A lysine on the loop just past an alanine-rich helix was the most distinctive residue of this site. In the starting model, the antibody Fv met it with a salt bridge, an aromatic ring and hydrogen bonds to its backbone. The target was a stress-response A/B barrel domain-containing protein from Bacteroidales, and the sequence may represent just one domain.

Target: MIKHIVTFKLTGTPAERKEIANKFKDALMALPLTIDVLKSIEVGINENPSENWDIVLTAVVEKMEDVETYAKHPAHVAAAALLAGHKADRACVDYTY

Starting Fv: VH: QVQLVQSGAEVKKPGASVKVSCKASGYTFTAYALHWVRQAPGQGLEWMGYILPLYGKIKYNEKFRGKATMTSDTSASTAYMELSSLRSDDTAVYYCAREEPEEFGLHYWGQGTTVTVSS VL: DIVMTQSPSTLSASVGDRVTITCKASQDIGSSLAWYQQKPGKAPKLLISDSSRLASGVPSRFSGSGSGTEFTLTISSLQPDDFATYFCQQVSGFPYTFGQGTKLEIK

Modelled complex:
């Protein structure tokens, strides 16, 4: 099994970033119903004001090649497009567990 | 293979309008934002806006609000941009380009449509 | 609007040279910067996304670096095919904005 962990730093006022983060979270949480390789997903929105990153997702897939299948799936592509104009940074770690 | 094929060059008089098309193939049209970028002769690139068909989302660069109208026909996998009340300074090459997810770079571009506005 | 300023505006160089083009943002854009190459009469071609991520099919002599407000595109050993105009673009906030371009000419 693979954990695909992605975090985003968003742009905008705190209220704007929270709104975008919530929209993105809602779109991501719907993906297991549509994307067969996506076994589970957890999405967290930062609550610690001393930290600078806004949202983290943990996606679980069976094999490393499934990360690309998930990422290129039309439903995921459309969800990611909600961040357009609101993203400063992205970081990703993929590992076997 | 992803392709974006644009309509042919247009010559227009001031005050007319023009509708440029961008036909997409090789991918799920509704899932990707499709951007419009212009380049006046000898000038740099200028972002005009995008359309994301799945969500019916359109974002304009405020500079072009009222000048440009972006639409799409999902059954034809085609995006359109209409320019109204044309002036000579609307003379440019107009590109459509597909946004890549998460990085938001424009990886796939149409060949460009030259619009010339002259009296 | 976020202003993107490239330097230099024009650069003359020879095949084999190492070339560096810089792009400065008027505010912090994180790593949300892309680089494009454009040849006369052609659409732009994506070289780099997210400041340093090489696009598929782009030769490894191209590299990008930077974060925040200052970014560089480097060509480690210039080839004849590399003479073109280069643009940076910020994609951190709307409206998306491009630098004014850097024309790379043969010396």
């Amino acid at each position: 099994m693979i954990k695909h962990i992605v975090t985003f730093k968003l742009t905008g006022t705190p209220a704007e970033r929270k709104e975008i983060a919530n929209k993105f979270k809602d779109a991501l949480m719907a993906l297991p119903l549509t994307i067969d390789v996506l076994k589970s997903i957890e999405v967290g929105i930062n609550e610690n004001p001393s930290e600078n990153w806004d949202i983290v997702l943990t996606a679980v897939v069976e094999k490393m090649e499934d990360v690309e299948t998930y990422a290129k799936h039309p439903a995921h592509v459309a969800a990611a497009a909600l961040l357009a104009g609101h993203k400063a940074d992205r970081a990703c770690v993929d590992y076997t567990y | 293979q992803v392709q974006l094929v644009q309509s042919g060059a247009e010559v227009k008089k001031p005050g007319a309008s023009v509708k440029v098309s961008c036909k997409a193939s090789g991918y799920t049209f509704t899932a990707y934002a499709l951007h419009w970028v212009r380049q006046a002769p000898g000038q740099g690139l200028e972002w005009m806006g995008y359309i994301l068909p799945l969500y019916g989302k359109i974002k304009y660069n405020e500079k072009f609000r009222g000048k440009a109208t972006m639409t799409s026909d999902t059954s034809a996998s085609t995006a359109y941009m209409e320019l109204s009340s044309l002036r000579s300074d609307d003379t440019a090459v107009y590109y459509c380009a597909r946004e890549e997810p998460e990085e938001f770079g424009l990886h796939y571009w149409g060949q460009g449509t030259t619009v010339t506005v002259s009296s | 609007d976020i202003v993107m300023t490239q330097s230099p505006s024009t650069l003359s160089a020879s095949v084999g040279d190492r070339v560096t083009i810089t792009c400065k943002a008027s505010q912090d854009i994180g790593s949300s910067l892309a680089w494009y190459q454009q040849k006369p009469g052609k659409a732009p071609k994506l070289l780099i996304s997210d400041s340093s991520r090489l696009a598929s099919g782009v030769p490894s002599r191209f590299s990008g670096s930077g974060s925040g407000t200052e970014f560089t595109l480097t060509i480690s050993s210039l080839q004849p095919d590399d003479f073109a105009t280069y643009f940076c673009q910020q994609v951190s906030g709307f409206p998306y904005t491009f630098g004014q371009g850097t024309k790379l000419e043969i010396k």

All structures and shifts in binding described here came from computation, with nothing measured at the bench. HC and LC mark the antibody's heavy and light chains, each numbered sequentially, and residues without a chain label belong to the target.

At the outset, the HC loops lay along the helix from P74 to L83. The LC mostly covered the following stretch, A84 to D89, which included that lysine, K87. This design was the first reference against which variants were compared.

HC Y32K underperformed the reference by a wide margin in silico. The CDR-H1 tyrosine had rested against V77, and the lysine still did. HC P101 gained contact with A80 and A81, while LC S31 lost a backbone hydrogen bond to D89. A flexible, charged chain was probably a poor substitute for a ring beside this nonpolar helix face.

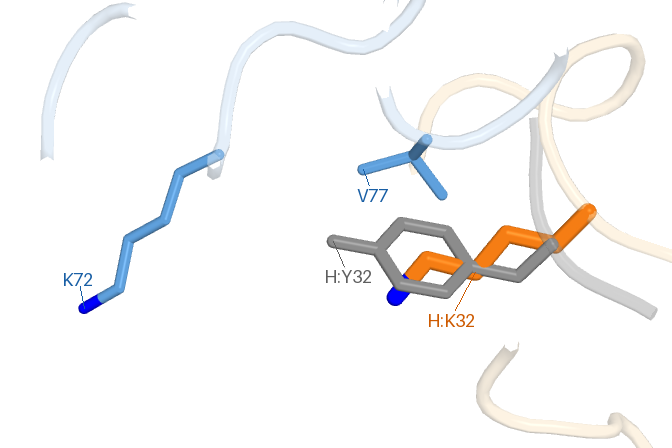
HC Y32K near target K72 and V77, with the old side chain in gray, the new one in orange and target residues in blue. In every panel, a dashed line is a polar contact in that particular model; some don't hold up in repeat predictions, and the text doesn't count them.

HC E103G, in CDR-H3, came out far behind in the prediction. The glutamate had only grazed K87, yet the glycine variant could not be placed reliably on the target. So small a contact hardly explained the loss. Glycine may have loosened the loop that positioned its neighbors, HC E102 and HC F104.

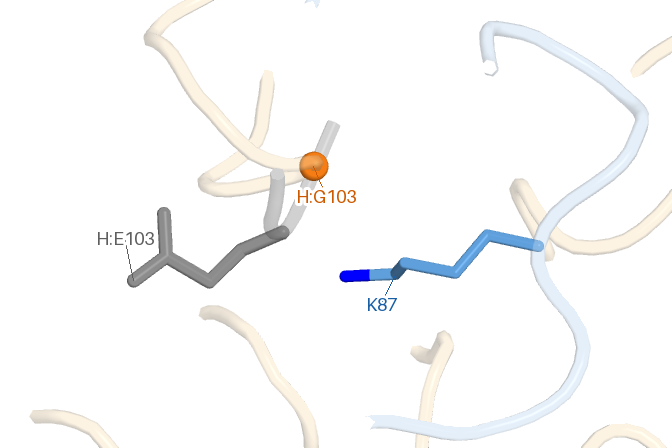
HC E103G beside target K87.

With HC E102W, the score was essentially unchanged. This CDR-H3 glutamate had touched F8 and formed a salt bridge with R90. Tryptophan gave up the charge pairing but settled among F8, F24, H76, A80, L83 and R90, keeping the backbone hydrogen bond to K87. The added packing may simply have offset the lost salt bridge. The mutation was not kept.

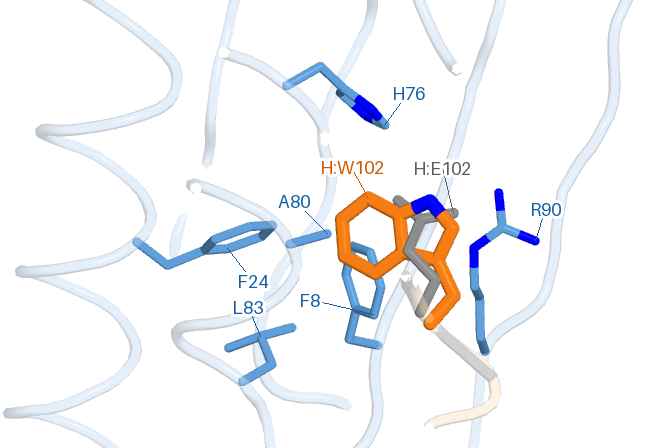
HC E102W with target F8, F24, H76, A80, L83 and R90.

HC F104R was expected to reduce affinity sharply. The phenylalanine, also in CDR-H3, had lain against L83, A84 and K87, where the helix ran into the loop. With arginine, no dependable binding arrangement emerged. Removing a hydrophobic anchor and putting a positive charge near K87 could both have contributed.

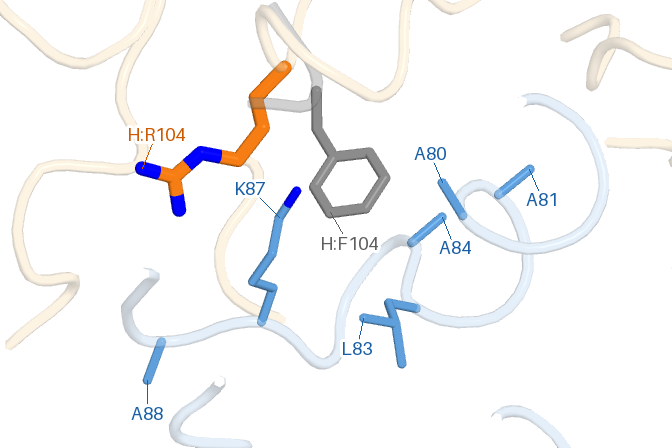
HC F104R among target A80, A81, L83, A84, K87 and A88.

In CDR-H2, HC L52F was inferior by the score. Leucine had contacted A81, and phenylalanine reached A78 as well. New hydrogen bonds also appeared from HC Y55 to the A78 backbone and from LC S92 to the K87 backbone. These gains did not account for the result, although the ring may have been awkwardly large so close to the helix.

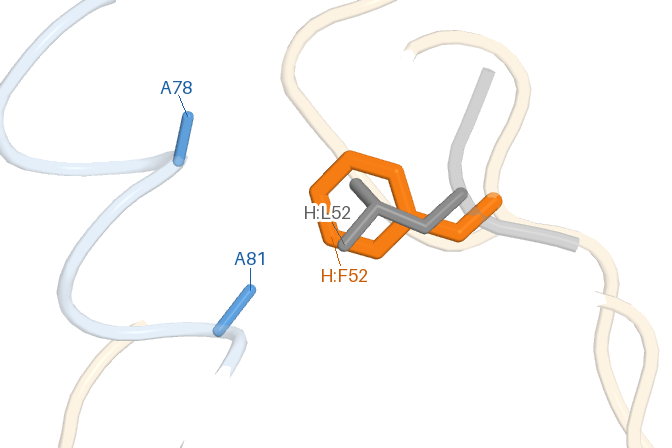
HC L52F next to target A78 and A81.

HC A33N outperformed the starting design in silico and became the new reference. The CDR-H1 alanine had made no lasting contact, whereas asparagine hydrogen-bonded to the backbone of A81. Small side chains leave a helix's backbone relatively accessible, which probably suited a short amide. HC A31 also gained a main-chain hydrogen bond with A78, and HC L52 reached L82. In exchange, HC E102 stopped packing against R90, and the LC S31 backbone lost its bonds to A88 and D89.

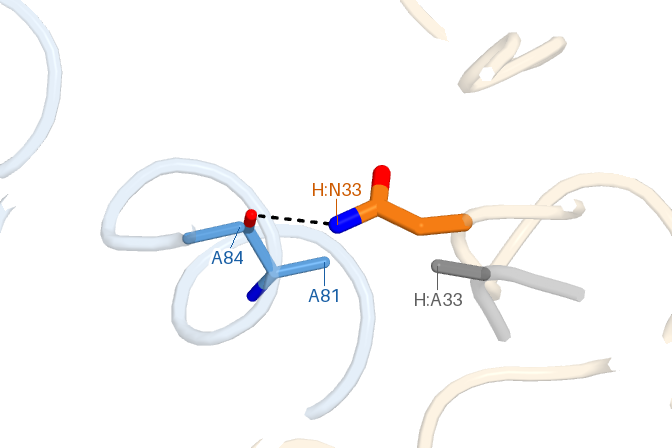
HC A33N alongside target A81 and A84.

Repeated with HC N33 in place, HC L52F again came out behind in the prediction. Leucine now touched A81 and L82, and phenylalanine swapped L82 for A78. Meanwhile HC A31, HC L54 and HC Y55 all lost contacts with A78, suggesting that the ring crowded its neighbors off the helix. Contacts recovered by HC E102 and LC S31 apparently did not compensate, and leucine stayed.

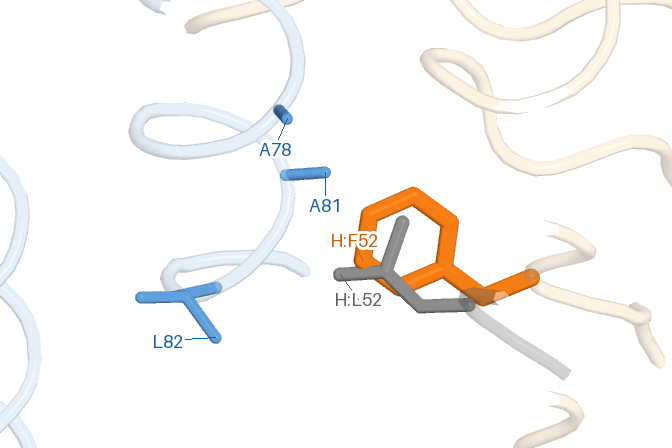
HC L52F with target A78, A81 and L82.

HC A31T performed on a par with the reference in silico. At this CDR-H1 position, alanine had touched P74 and V77 and bonded to A78 through the main chain. Threonine leaned on P74 and A78 without that bond. HC L52 slipped off L82 and HC L54 off A78, while LC S31 regained hydrogen bonds to A88 and D89. It looked like an even trade, and alanine was retained.

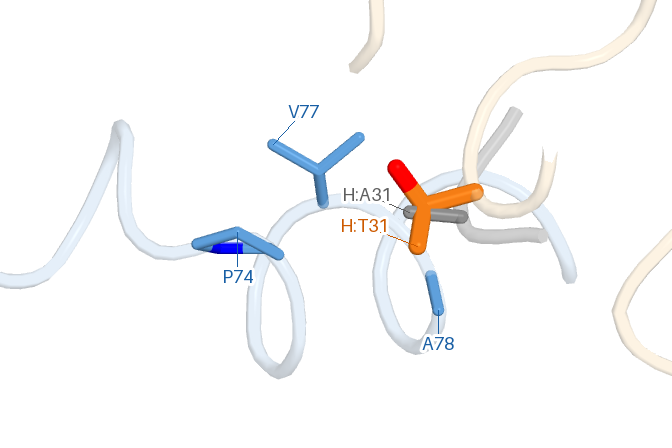
HC A31T near target P74, V77 and A78.

LC G30Y was expected to enhance affinity, and it joined HC A33N in the reference. The CDR-L1 glycine had had no stable partner on the target. Tyrosine lay against both T11 and A88, with no other contacts gained or lost. The likely benefit was that a broad ring covered unused surface without disturbing the rest of the interface.

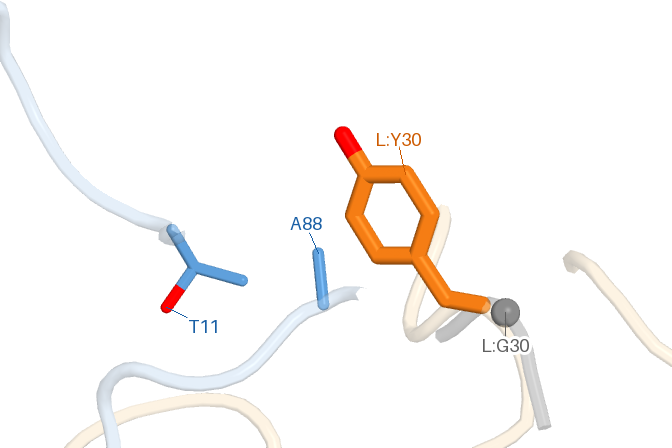
LC G30Y with target T11 and A88.

Against this updated reference, HC E99I was greatly inferior by the score. The glutamate at the base of CDR-H3 had only brushed A84, and isoleucine made no consistent contact. Although HC Y50 picked up A84, HC E102 lost its backbone bond to K87 and HC F104 came away from L83 and A84. That pattern suggested that the glutamate mainly held the loop in its binding shape.

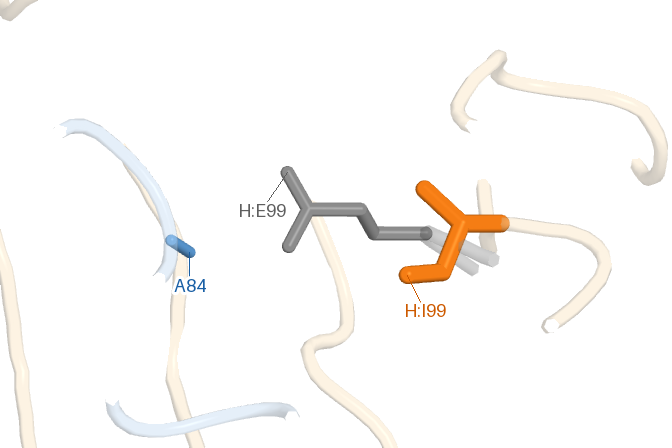
HC E99I beside target A84.

HC K57F came out level in the prediction and was not adopted. The CDR-H2 lysine had sat at the fringe of the site, just within reach of I20 and L82. Phenylalanine made only glancing contact with K23, so presumably neither side chain buried enough surface to matter.

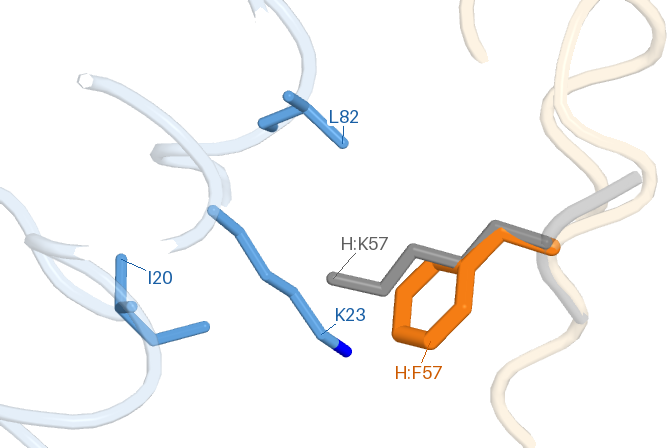
HC K57F near target I20, K23 and L82.

Little change in affinity was expected from HC Y55F. The CDR-H2 tyrosine had covered A78 and L82, and phenylalanine kept both while adding A27. The ring therefore seemed to do the work on this nonpolar patch, with the hydroxyl dispensable. The reference kept its tyrosine.

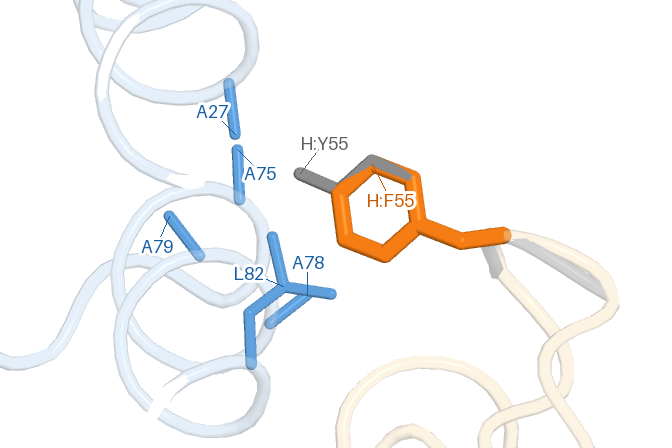
HC Y55F among target A27, A75, A78, A79 and L82.

LC S92A, in CDR-L3, roughly tied with the reference by the score. The hydrogen bond to T11 came from this residue's backbone, so alanine preserved it, which probably explained the tolerance. HC P101 also gained contact with A80, to no evident benefit, and serine remained.

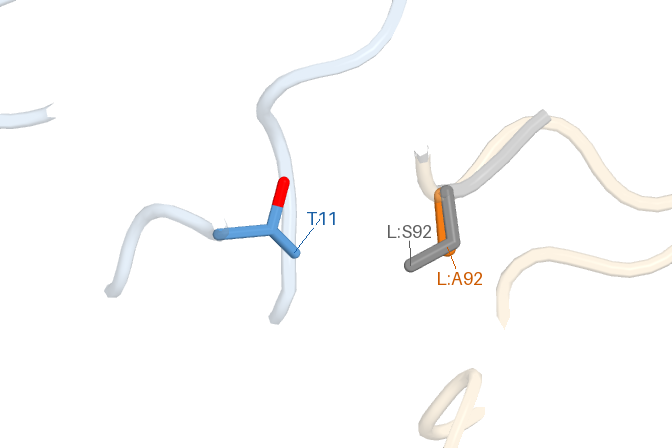
LC S92A next to target T11.

HC Y32I fell far behind in the prediction. Isoleucine touched V77 just as tyrosine had, and nothing changed elsewhere, so the contacts offered no explanation. Since lysine had also fared badly here, charge alone could not be the common cause. The tyrosine's flat shape, or its support of the surrounding loops, was a more plausible requirement.

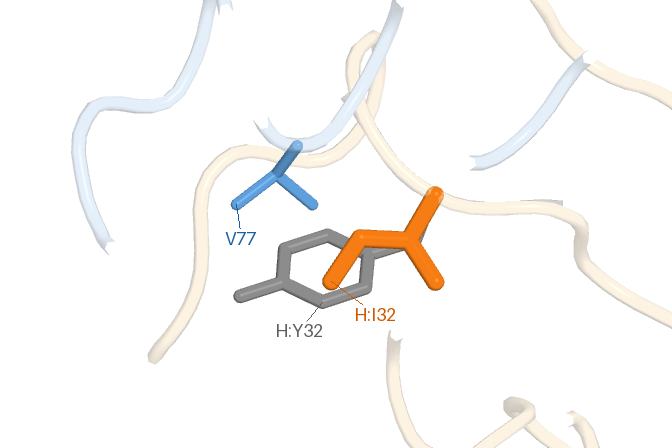
HC Y32I against target V77.

HC E102Y neither outperformed nor underperformed the reference appreciably in silico. By this stage, the glutamate's only steady contact was its backbone bond to K87. Tyrosine kept that, nestled among F8, F24, H76, A80, L83 and R90, and hydrogen-bonded to H76, while HC P101 reached A80. As with tryptophan, filling this pocket brought no net gain, perhaps because accommodating a ring carried its own cost. Glutamate stayed.

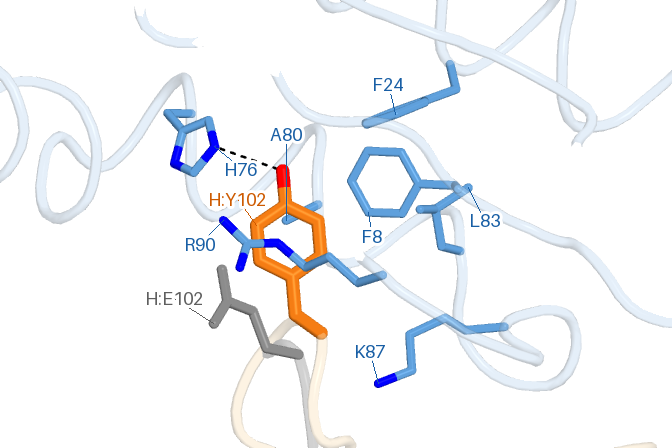
HC E102Y with target F8, F24, H76, A80, L83, K87 and R90.

The charge reversal HC K57E left predicted affinity about where it was. Glutamate replaced the lysine's faint contacts at I20 and L82 with a salt bridge to K23. Exposed ion pairs often yield little because both partners are already well solvated, and that may have applied here. It was not carried forward.

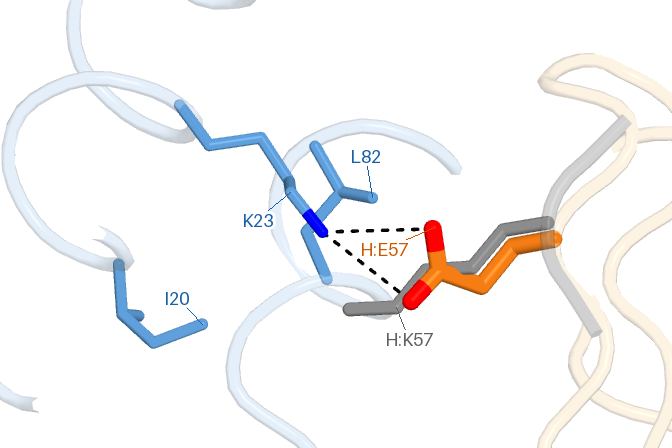
HC K57E alongside target I20, K23 and L82.

HC L52I underperformed heavily in silico. Leucine had fitted against A81 and L82, but its isomer held no steady contact with the target. HC L54 also lost A78, while HC Y50 gained A84. Branching closer to the backbone probably spoiled the fit. Together with the phenylalanine variants, this suggested that the position needed leucine's particular shape as well as its hydrophobicity.

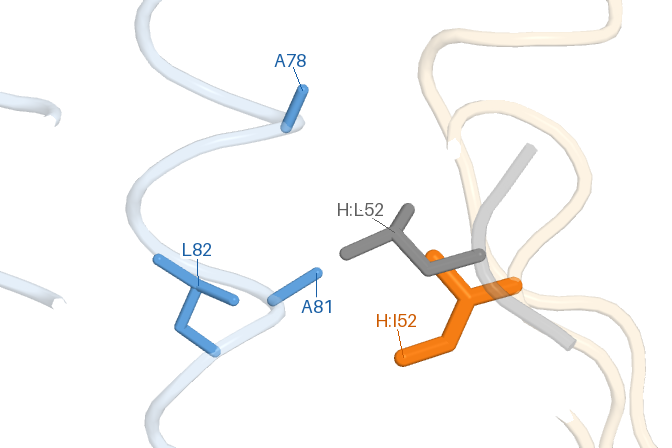
HC L52I near target A78, A81 and L82.

HC N33L was inferior to the reference by the score. Leucine, similar in size to asparagine, still touched A81 but could not hydrogen-bond to its backbone. HC L52 lost L82, HC F104 lost L83, HC E102 lost its bond to K87, and HC K57 ended up near the like-charged K23. With both alanine and leucine trailing asparagine, the amide's hydrogen bond seemed to help seat the HC on the helix.

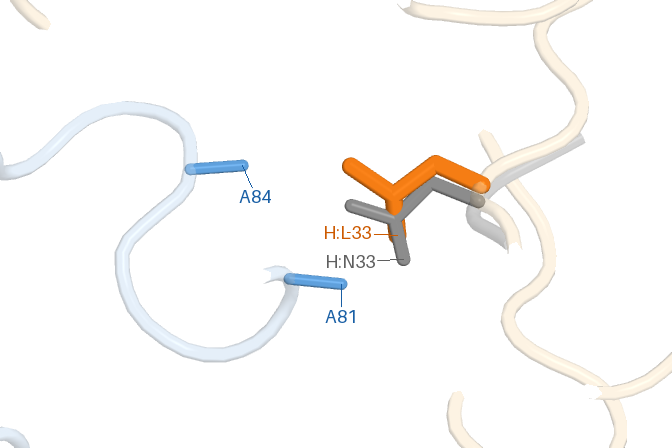
HC N33L beside target A81 and A84.

The best design overall carried HC A33N and LC G30Y. It came out far ahead of the starting Fv in the prediction, and its interface was modelled with confidence.

Final Fv: VH: QVQLVQSGAEVKKPGASVKVSCKASGYTFTAYNLHWVRQAPGQGLEWMGYILPLYGKIKYNEKFRGKATMTSDTSASTAYMELSSLRSDDTAVYYCAREEPEEFGLHYWGQGTTVTVSS VL: DIVMTQSPSTLSASVGDRVTITCKASQDIYSSLAWYQQKPGKAPKLLISDSSRLASGVPSRFSGSGSGTEFTLTISSLQPDDFATYFCQQVSGFPYTFGQGTKLEIK

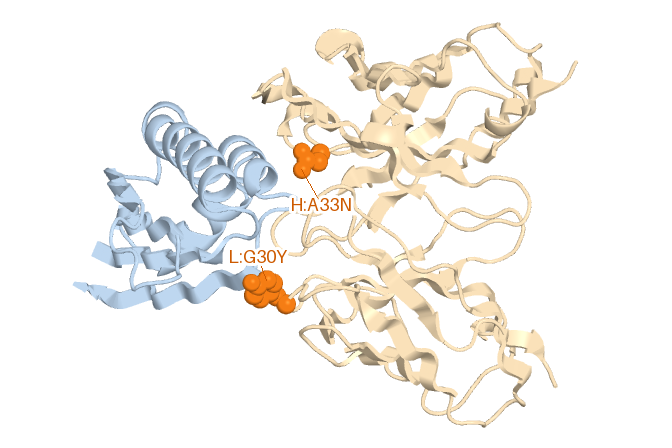
The whole final complex, with the target in pale blue, the Fv in pale orange and the HC A33N and LC G30Y side chains as orange spheres.

Taken together, the predictions favored a binder that laid well-fitted nonpolar side chains along the helix and hydrogen-bonded to the target's backbone. The key packing positions were HC Y32 on V77, HC L52 on A81 and L82, and HC F104 on L83, A84 and K87. Either tyrosine or phenylalanine served at HC 55, over A78 and L82. The gains came at previously idle positions: a short amide at HC 33 for the A81 backbone, and a tyrosine at LC 30 spanning T11 and A88. LC S32, LC F94 and LC Y96 held the A84 to K87 loop in the model, though they were never varied.

The predictions disfavored replacing HC Y32 with lysine or isoleucine, putting arginine at HC 104, reshaping HC L52, or trading the HC 33 amide for a nonpolar group. They also favored keeping HC E99 and HC E103, which scarcely met the target but probably supported CDR-H3. Extra aromatic packing at HC 102 and a peripheral salt bridge at HC 57 were tolerated, but neither was expected to enhance affinity.